# Substitutions in a nanobody directed at ferrous iron transport protein A

The target is ferrous iron transport protein A from a Flavobacteriaceae bacterium.

Target sequence: MKKLSQLKVGERATIASFEEDAVPVKLLELGCLPGNQIVLHSIAPLKDPICVELEGSQIAIRRETAVRIFVETV

Starting nanobody, numbered sequentially along the chain: QVQLQESGGGLVQPGGSLRLSCAASGSFSRPYYAGWYRQDPGKGRELVALIANDGMRVYAGSVKGRFTISRDNAKNTVYLEMSSLKPEDTAVYYCNAKFLLRSGSREKFWGQGTQVTVSS

Backbone model:
């Protein structure tokens, strides 16, 4: 189990959990929910934000959010 | 397969209360989350409340302080206690949940919906 912020580009994981109030409702509606797969597409130059693929869409996630989302890798 | 059965909807006056239930039946290894979405005619579904498998709860800003989500694992049932209901809470409420099935698949399920109408 590791943080979303710890994925490497191209790495696939399943969202396992997140800290209370860590994920904005808008991201939940886009599919940032336990059990969904997430793939890291890119990291901005200052490591914030990260760009992920989630439910078929590419989404930017702030680092302060990504450190509070926990994932399971293969 | 998992089936979700909603109940508890109905007509209520402003300021009233309702309790929605969503009972899950079928074969699964682990729930990931369960929750409630609602839909006005002609609009998409919006998240109302969600409870994750670890017990964490999330609420839409428009319902915080008025709605409470809870879970009874022995009955595989999720509840939404709605209080201080307003006309703008009128919608079809859908149960949504995601499970790890015994097949190893991660599948999302929706209930049929239950109508909540808040009107004098």
């Amino acid at each position: 189990m590791k943080k979303l912020s710890q994925l490497k580009v191209g790495e696939r994981a399943t969202i396992a959990s997140f800290e209370e109030d860590a994920v904005p409702v808008k991201l939940l509606e886009l599919g940032c929910l336990p059990g969904n797969q997430i793939v890291l597409h890119s990291i901005a130059p200052l490591k914030d934000p990260i760009c992920v693929e989630l439910e078929g869409s590419q989404i930017a996630i702030r680092r302060e959010t990504a450190v509070r989302i926990f994932v399971e890798t293969v | 397969q998992v089936q979700l059965q909603e109940s508890g909807g109905g007509l209520v006056q402003p300021g009233g209360s309702l309790r929605l239930s969503c009972a899950a039946s079928g074969s699964f290894s682990r729930p990931y989350y369960a929750g409630w979405y609602r839909q006005d005619p002609g609009k998409g579904r919006e998240l109302v409340a969600l409870i994750a498998n670890d017990g964490m709860r999330v609420y839409a800003g428009s319902v915080k302080g008025r709605f409470t989500i809870s879970r009874d694992n022995a009955k595989n049932t999720v509840y939404l206690e709605m209080s201080s209901l307003k006309p703008e809470d009128t919608a079809v409420y859908y149960c949504n949940a995601k499970f790890l099935l015994r097949s190893g698949s991660r599948e999302k399920f929706w209930g049929q919906g239950t109508q909540v109408t808040v009107s004098s």

All structures and binding outcomes here are computational predictions, with no experimental measurement behind them.

## Candidate 1

Arg30Ser/Tyr33Leu/Leu50Ile replaces the binder's Tyr33, which rests against target Leu33 and Pro34, and two residues that only graze target Glu72 and Leu33, respectively. Modelled with the target, the variant seems a weaker binder than the starting design, which remains the running best. No reliable pose emerges, possibly because the aromatic ring is lost.

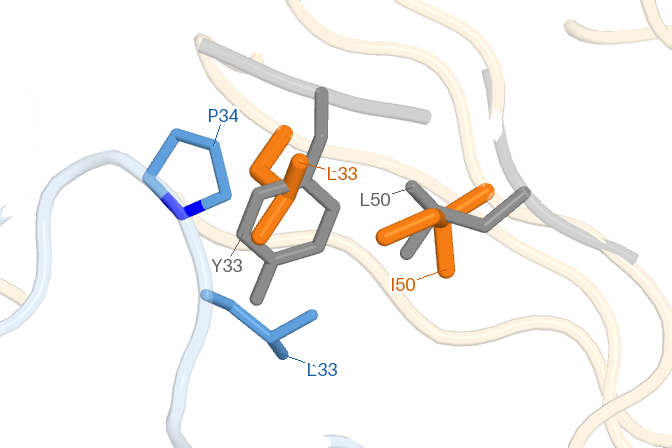
Tyr33Leu/Leu50Ile beside target Leu33 and Pro34, with old side chains gray, new ones orange and target residues blue. Only one of the repeated predictions is pictured each time, with dashes for its possible hydrogen bonds; the discussion ignores those that don't recur across predictions.

## Candidate 2

Tyr32Phe/Lys98Tyr/Arg106Gln alters three binder residues surrounding target Gly35, of which Lys98 hydrogen-bonds to that glycine's backbone and to target Asn36. The combination is likely a setback. Its placement is uncertain, and losing the lysine's hydrogen bonds may contribute.

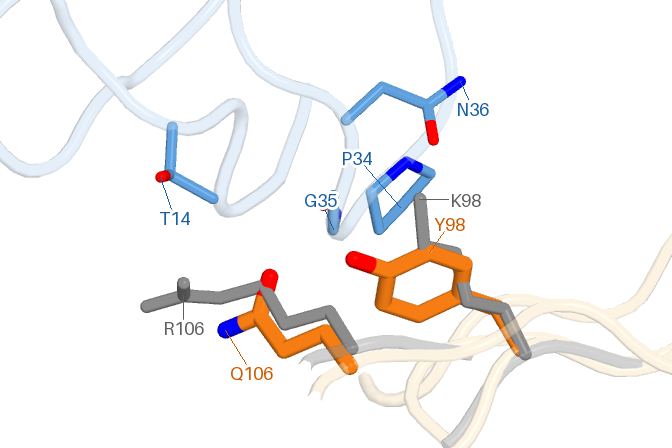
Lys98Tyr/Arg106Gln overlaid on the earlier pose, near target Thr14, Gly35 and Asn36.

## Candidate 3

Tyr32Arg/Tyr33Phe/Arg106Pro changes the CDR1 tyrosines covering the target's Leu33–Gly35 loop, and the CDR3 arginine beside target Gly35. With these substitutions, the predicted interaction is undermined. The new contacts are unresolved, but a charge at binder position 32 may suit the nonpolar proline ring opposite it poorly.

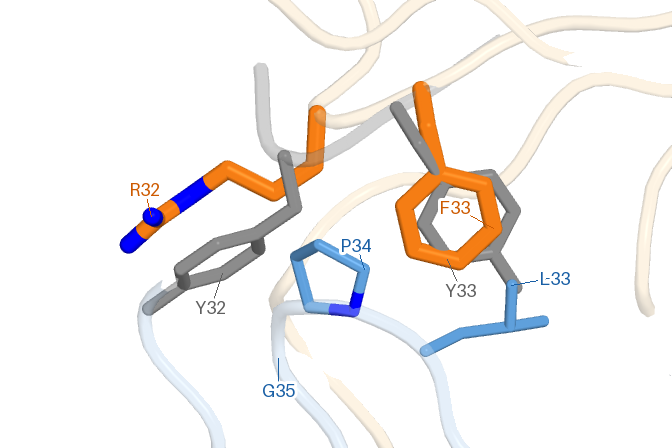
Tyr32Arg/Tyr33Phe with target Leu33, Pro34 and Gly35.

## Candidate 4

Tyr32Trp/Tyr33Lys/Arg106Lys replaces the same three binder residues lying against target Leu33, Pro34 and Gly35. If it is introduced, binding is expected to suffer. No dependable complex results, perhaps because lysine brings a charge to the hydrophobic target Leu33.

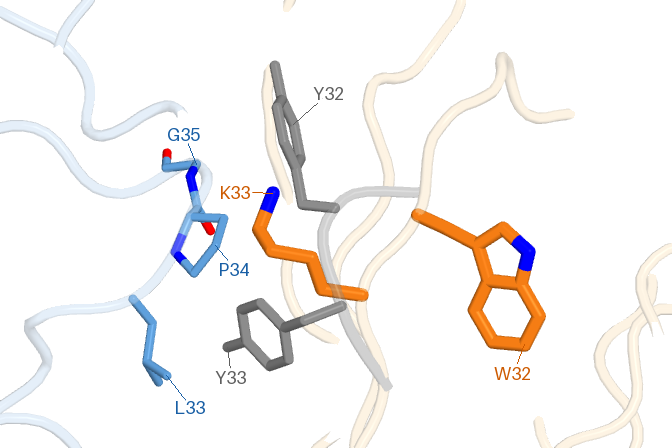
Tyr32Trp/Tyr33Lys superimposed on the earlier pose, beside target Leu33, Pro34 and Gly35.

## Candidate 5

Arg30Lys/Tyr32Asn/Tyr33Lys removes both tyrosines from around target Pro34 and exchanges an arginine that skims target Glu72. The probable effect on binding is impairment. The pose is unsettled; two polar side chains plausibly cover this loop less well than flat rings.

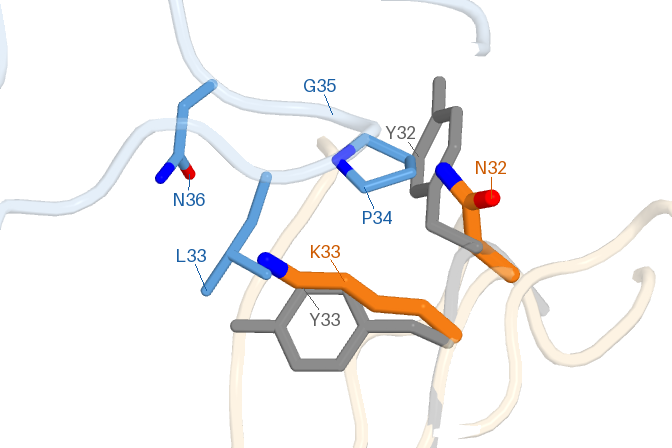
Tyr32Asn/Tyr33Lys laid onto the earlier pose, along target Leu33 to Asn36.

## Candidate 6

Tyr32Trp/Tyr59Phe/Lys98His enlarges the ring on target Pro34 and Gly35, trims one grazing target Val25, and replaces the lysine hydrogen-bonded to target Gly35 and Asn36. In the model, this variant appears to bind more weakly. It cannot be placed reliably, and histidine may be too short to reach the lysine's partners.

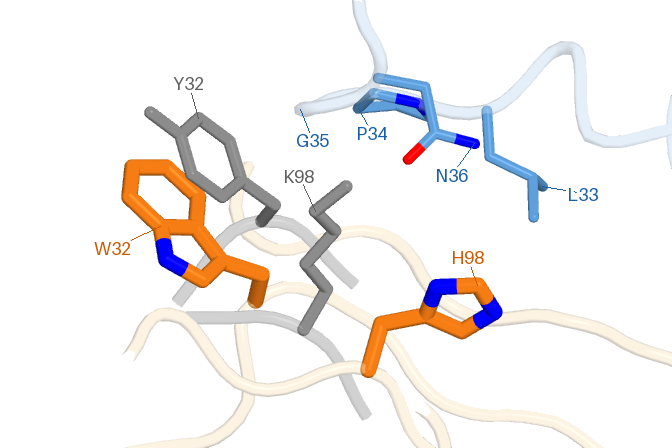
Tyr32Trp/Lys98His facing target Leu33 to Asn36.

## Candidate 7

In Tyr32Phe/Ala52Leu/Val58Met, the outgoing tyrosine lies on target Pro34 and Gly35, the alanine scarcely reaches that proline, and the valine meets target Leu28. The set is likely a large improvement and becomes the running best.

Binder Phe32 keeps the tyrosine's contacts, suggesting that the hydroxyl is dispensable. In CDR2, Leu52 sits against target Phe18 and Pro34, and Met58 against target Phe18 and Leu28. Elsewhere, binder Leu47 and Leu50 gain contacts with target Glu29 and Leu28, respectively, and binder Lys108 forms a salt bridge with target Glu55. The longer nonpolar side chains probably fill space around target Phe18, although no single substitution can be credited.

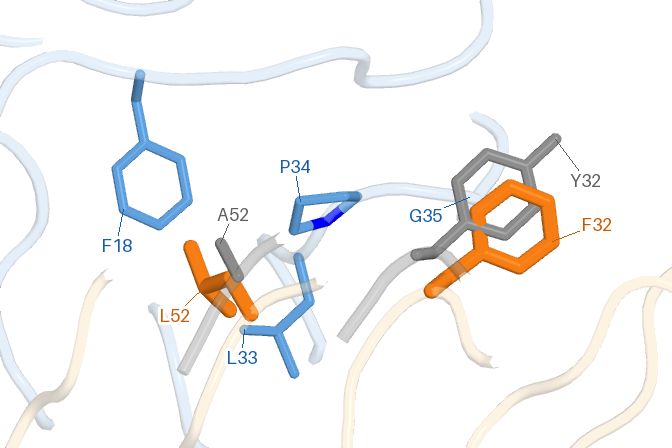
Tyr32Phe/Ala52Leu with target Phe18, Pro34 and Gly35.

## Candidate 8

Tyr33Thr/Leu52Tyr/Lys98Leu exchanges the ring on target Leu33, the leucine against target Phe18 and Pro34, and the lysine bonded to target Gly35 and Asn36. As a result, the computed interaction is severely undermined. No credible pose remains. Leucine's side chain cannot hydrogen-bond, and tyrosine may crowd binder position 52.

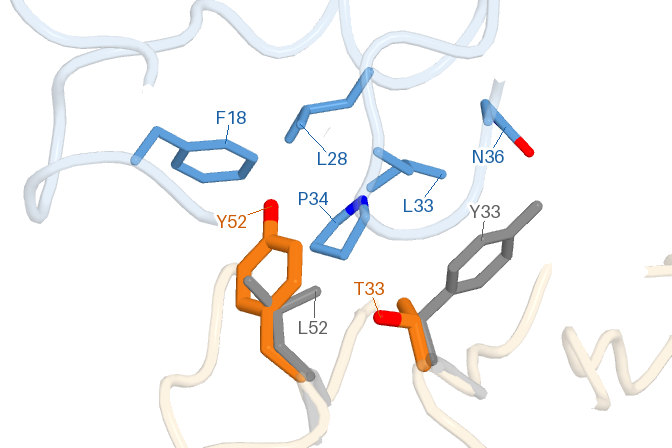
Tyr33Thr/Leu52Tyr overlaid on the earlier pose, near target Phe18, Leu33 and Pro34.

## Candidate 9

Phe28Tyr/Asn53Arg/Lys98Arg changes two binder residues lacking stable target contacts, plus the lysine hydrogen-bonded to target Gly35 and Asn36. Once these are introduced, the predicted verdict is improvement, and all three enter the running best. Binder Arg98 stays against target Gly35 and trades the hydrogen bonds for a salt bridge with target Glu55. That charge pairing may help, although binder Tyr28 and Arg53, still without lasting contacts, could act indirectly.

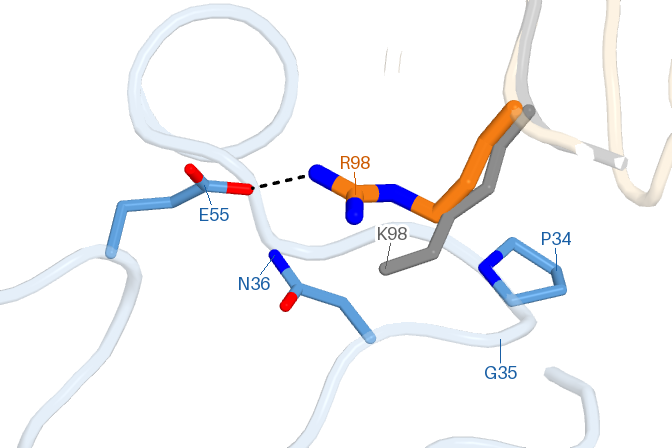
Lys98Arg among target Gly35, Asn36 and Glu55.

## Candidate 10

Ala34Thr/Leu50Val/Arg98Lys alters an alanine with no persistent target contact, shortens the leucine on target Leu33, and reverts the arginine paired with target Glu55. Improvement is probable, and this becomes the running best. Binder Val50 retains target Leu33, while Lys98 gives up the salt bridge and again hydrogen-bonds to target Asn36. Binder Thr34 makes no stable contact, and Leu47 loses target Val25. These contacts do not readily explain the gain.

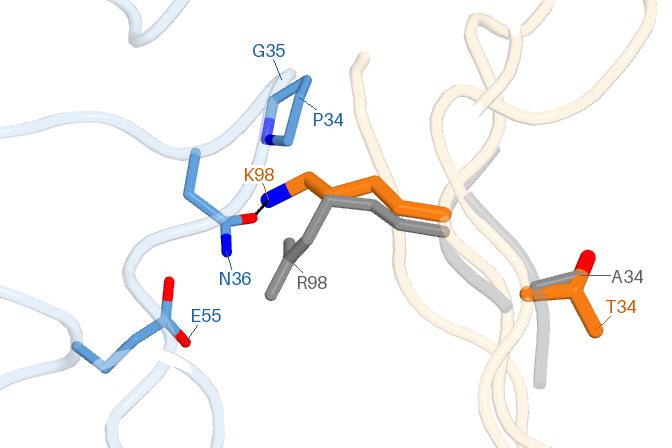
Ala34Thr/Arg98Lys with target Gly35, Asn36 and Glu55.

## Candidate 11

Val50Leu/Arg53Gly/Arg106Pro replaces the valine on target Leu33, an arginine without steady contacts, and another that hydrogen-bonds to target Thr14 and leans on Gly35. The modelled variant is seemingly a weaker binder. Its Leu50 adds target Leu28, and its Lys98 exchanges packing on target Asn36 for a hydrogen bond to the target's Gly35 backbone. Binder Pro106 only brushes that glycine, so the lost arginine contacts may outweigh the gains.

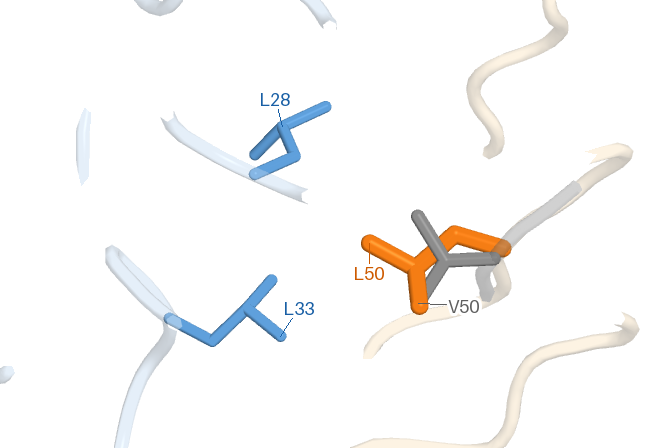
Val50Leu beside target Leu28 and Leu33.

## Candidate 12

Tyr33Leu/Val50Leu/Arg106Lys changes both binder residues on target Leu33 and the arginine bonded to target Thr14. This is likely a major setback. The complex is poorly defined; since earlier designs accommodate Leu50, suspicion falls mainly on the other two substitutions.

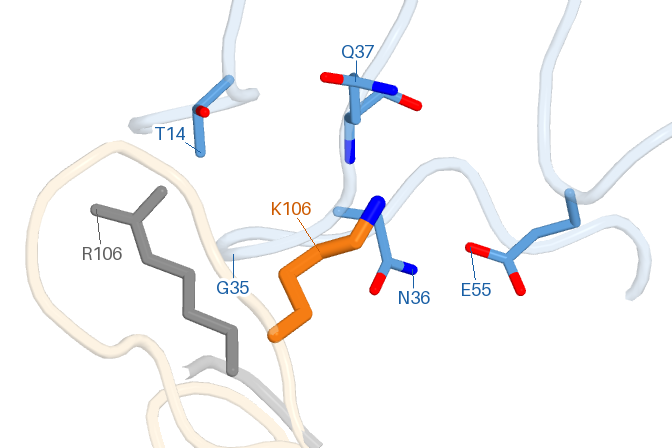
Arg106Lys superimposed on the earlier pose, near target Thr14, Gly35 and Asn36.

## Candidate 13

Tyr33Arg/Val50Thr/Arg106His again replaces the pair against target Leu33 and the partner of target Thr14. Owing to these substitutions, the predicted interaction is greatly weakened. No trustworthy pose is found, plausibly because arginine and threonine offer the target leucine too polar a surface.

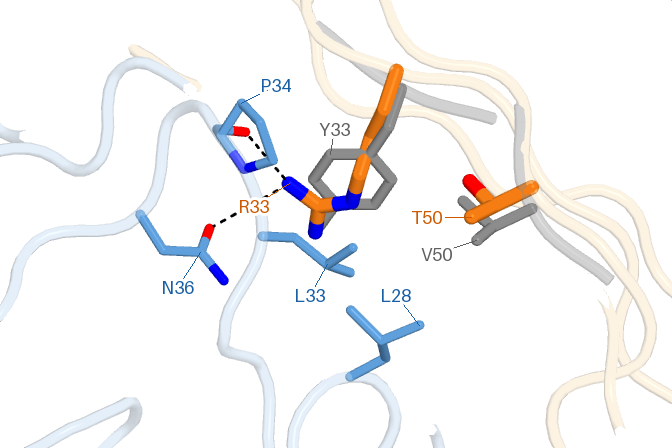
Tyr33Arg/Val50Thr with target Leu28, Leu33 and Pro34.

## Candidate 14

Val50Gln/Leu52Phe/Lys108Ile affects the valine on target Leu33, the leucine on target Phe18 and Pro34, and the lysine paired with target Glu55. If it is introduced, severe impairment of binding is expected. The geometry is uncertain, but isoleucine cannot form the salt bridge, and the larger CDR2 residues may fit poorly.

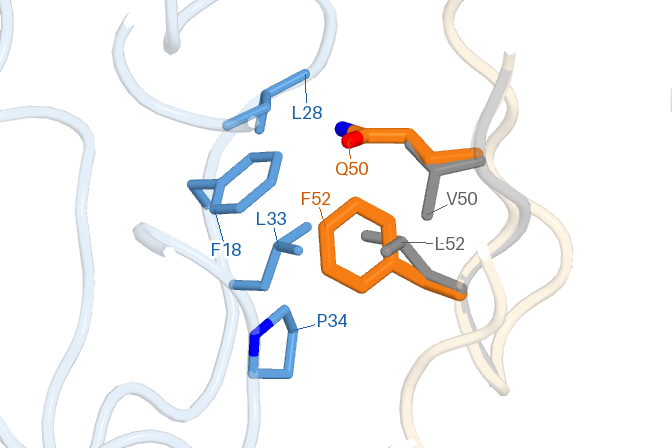
Val50Gln/Leu52Phe laid onto the earlier pose, beside target Phe18, Leu28, Leu33 and Pro34.

## Candidate 15

Tyr33Leu/Leu52Val/Lys108Ile shrinks the side chains meeting target Leu33, Phe18 and Pro34, and removes the charge facing target Glu55. The probable result is a large impairment. The binder finds no convincing position, perhaps through losing both nonpolar coverage and the salt bridge.

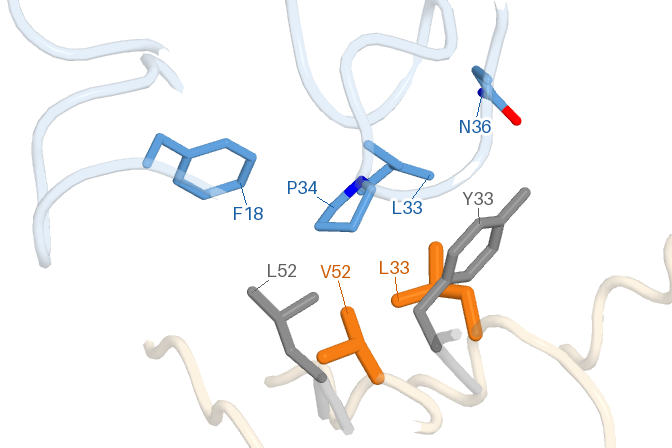
Tyr33Leu/Leu52Val near target Phe18, Leu33 and Pro34.

## Candidate 16

Phe32Arg/Tyr33Arg/Lys98Ser replaces both rings over the target's Leu33–Gly35 loop and the lysine bonded to target Asn36. Modelled in complex, the variant seems a far weaker binder. Its contacts cannot be assigned, but adjacent positive charges probably match this nonpolar stretch badly.

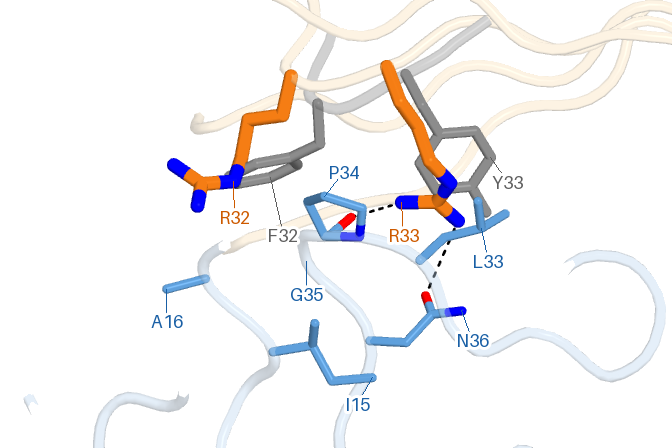
Phe32Arg/Tyr33Arg along target Leu33 to Asn36.

## Candidate 17

Phe32Leu/Tyr33Ile/Tyr59Val makes three aromatic residues aliphatic: two covering target Leu33 to Gly35 and one skimming target Val25. It is likely a substantial setback. No clear pose survives, suggesting that hydrophobicity alone does not replace the shape of the rings.

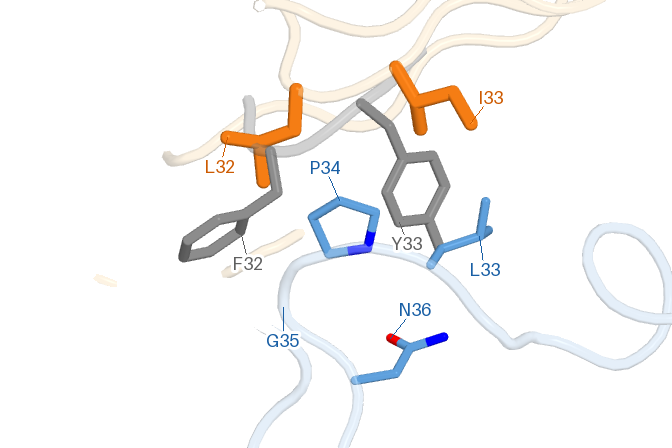
Phe32Leu/Tyr33Ile with target Leu33, Pro34 and Gly35.

## Candidate 18

Phe32Ser/Leu52Phe/Arg106Phe alters both binder residues touching target Pro34 and the arginine bonded to target Thr14. With these changes, the computed interaction is sharply undermined. Placement is unreliable; phenylalanine cannot supply the arginine's hydrogen bond and may be too bulky at binder position 52.

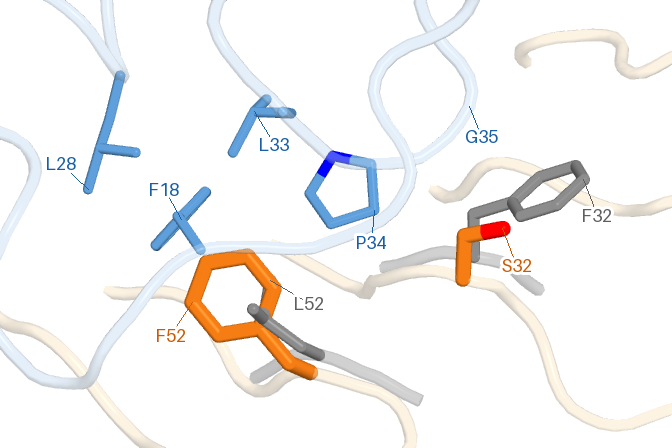
Phe32Ser/Leu52Phe beside target Phe18, Pro34 and Gly35.

## Candidate 19

Phe32Ser/Tyr59Met/Arg106Lys replaces the ring on target Pro34 and Gly35, the tyrosine grazing target Val25, and the arginine engaging target Thr14 and Gly35. When it is introduced, the predicted verdict is impairment. Binder Ser32 keeps only target Pro34, Met59 remains marginal, and Lys106 hardly reaches the arginine's partners. Thinner coverage of target Gly35 and the missing hydrogen bond may explain the decline.

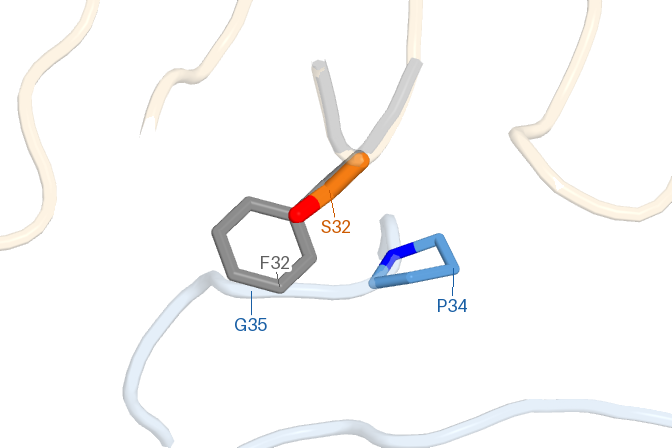
Phe32Ser with target Pro34 and Gly35.

## Overall best design and target preferences

Candidate 10 is the overall best, predicted to bind far better than the starting nanobody. It carries Phe28Tyr/Tyr32Phe/Ala34Thr/Leu50Val/Ala52Leu/Asn53Arg/Val58Met, and its interface is modelled with confidence.

Final sequence: QVQLQESGGGLVQPGGSLRLSCAASGSYSRPFYTGWYRQDPGKGRELVAVILRDGMRMYAGSVKGRFTISRDNAKNTVYLEMSSLKPEDTAVYYCNAKFLLRSGSREKFWGQGTQVTVSS

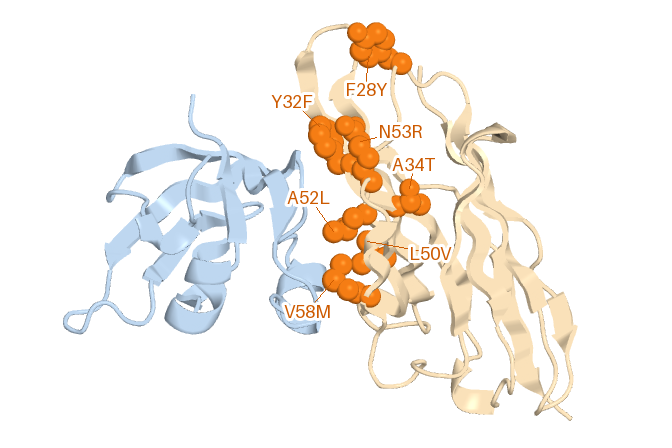
The final complex, with the target pale blue, the binder pale orange and side chains differing from the start as orange spheres.

The predictions favor a nonpolar centre. Binder Phe32 and Tyr33 lay aromatic rings over the target's Leu33–Gly35 loop. Binder Val50, Leu52, Met56 and Met58, with framework Leu47, bring nonaromatic, hydrophobic side chains to target Phe18, Leu28, Leu33 and Pro34. In CDR3, long basic residues are favored: Lys98 for target Asn36 (or arginine for Glu55), Arg106 for target Thr14, and Lys108 for target Glu55.

The predictions disfavor combinations that replace binder Tyr33 or Arg106, remove the ring at position 32, make position 50 polar, exchange Leu52 for valine or an aromatic residue, or drop the positive charge at 98 or 108. Because every candidate combines several substitutions, these preferences for individual positions remain inferences.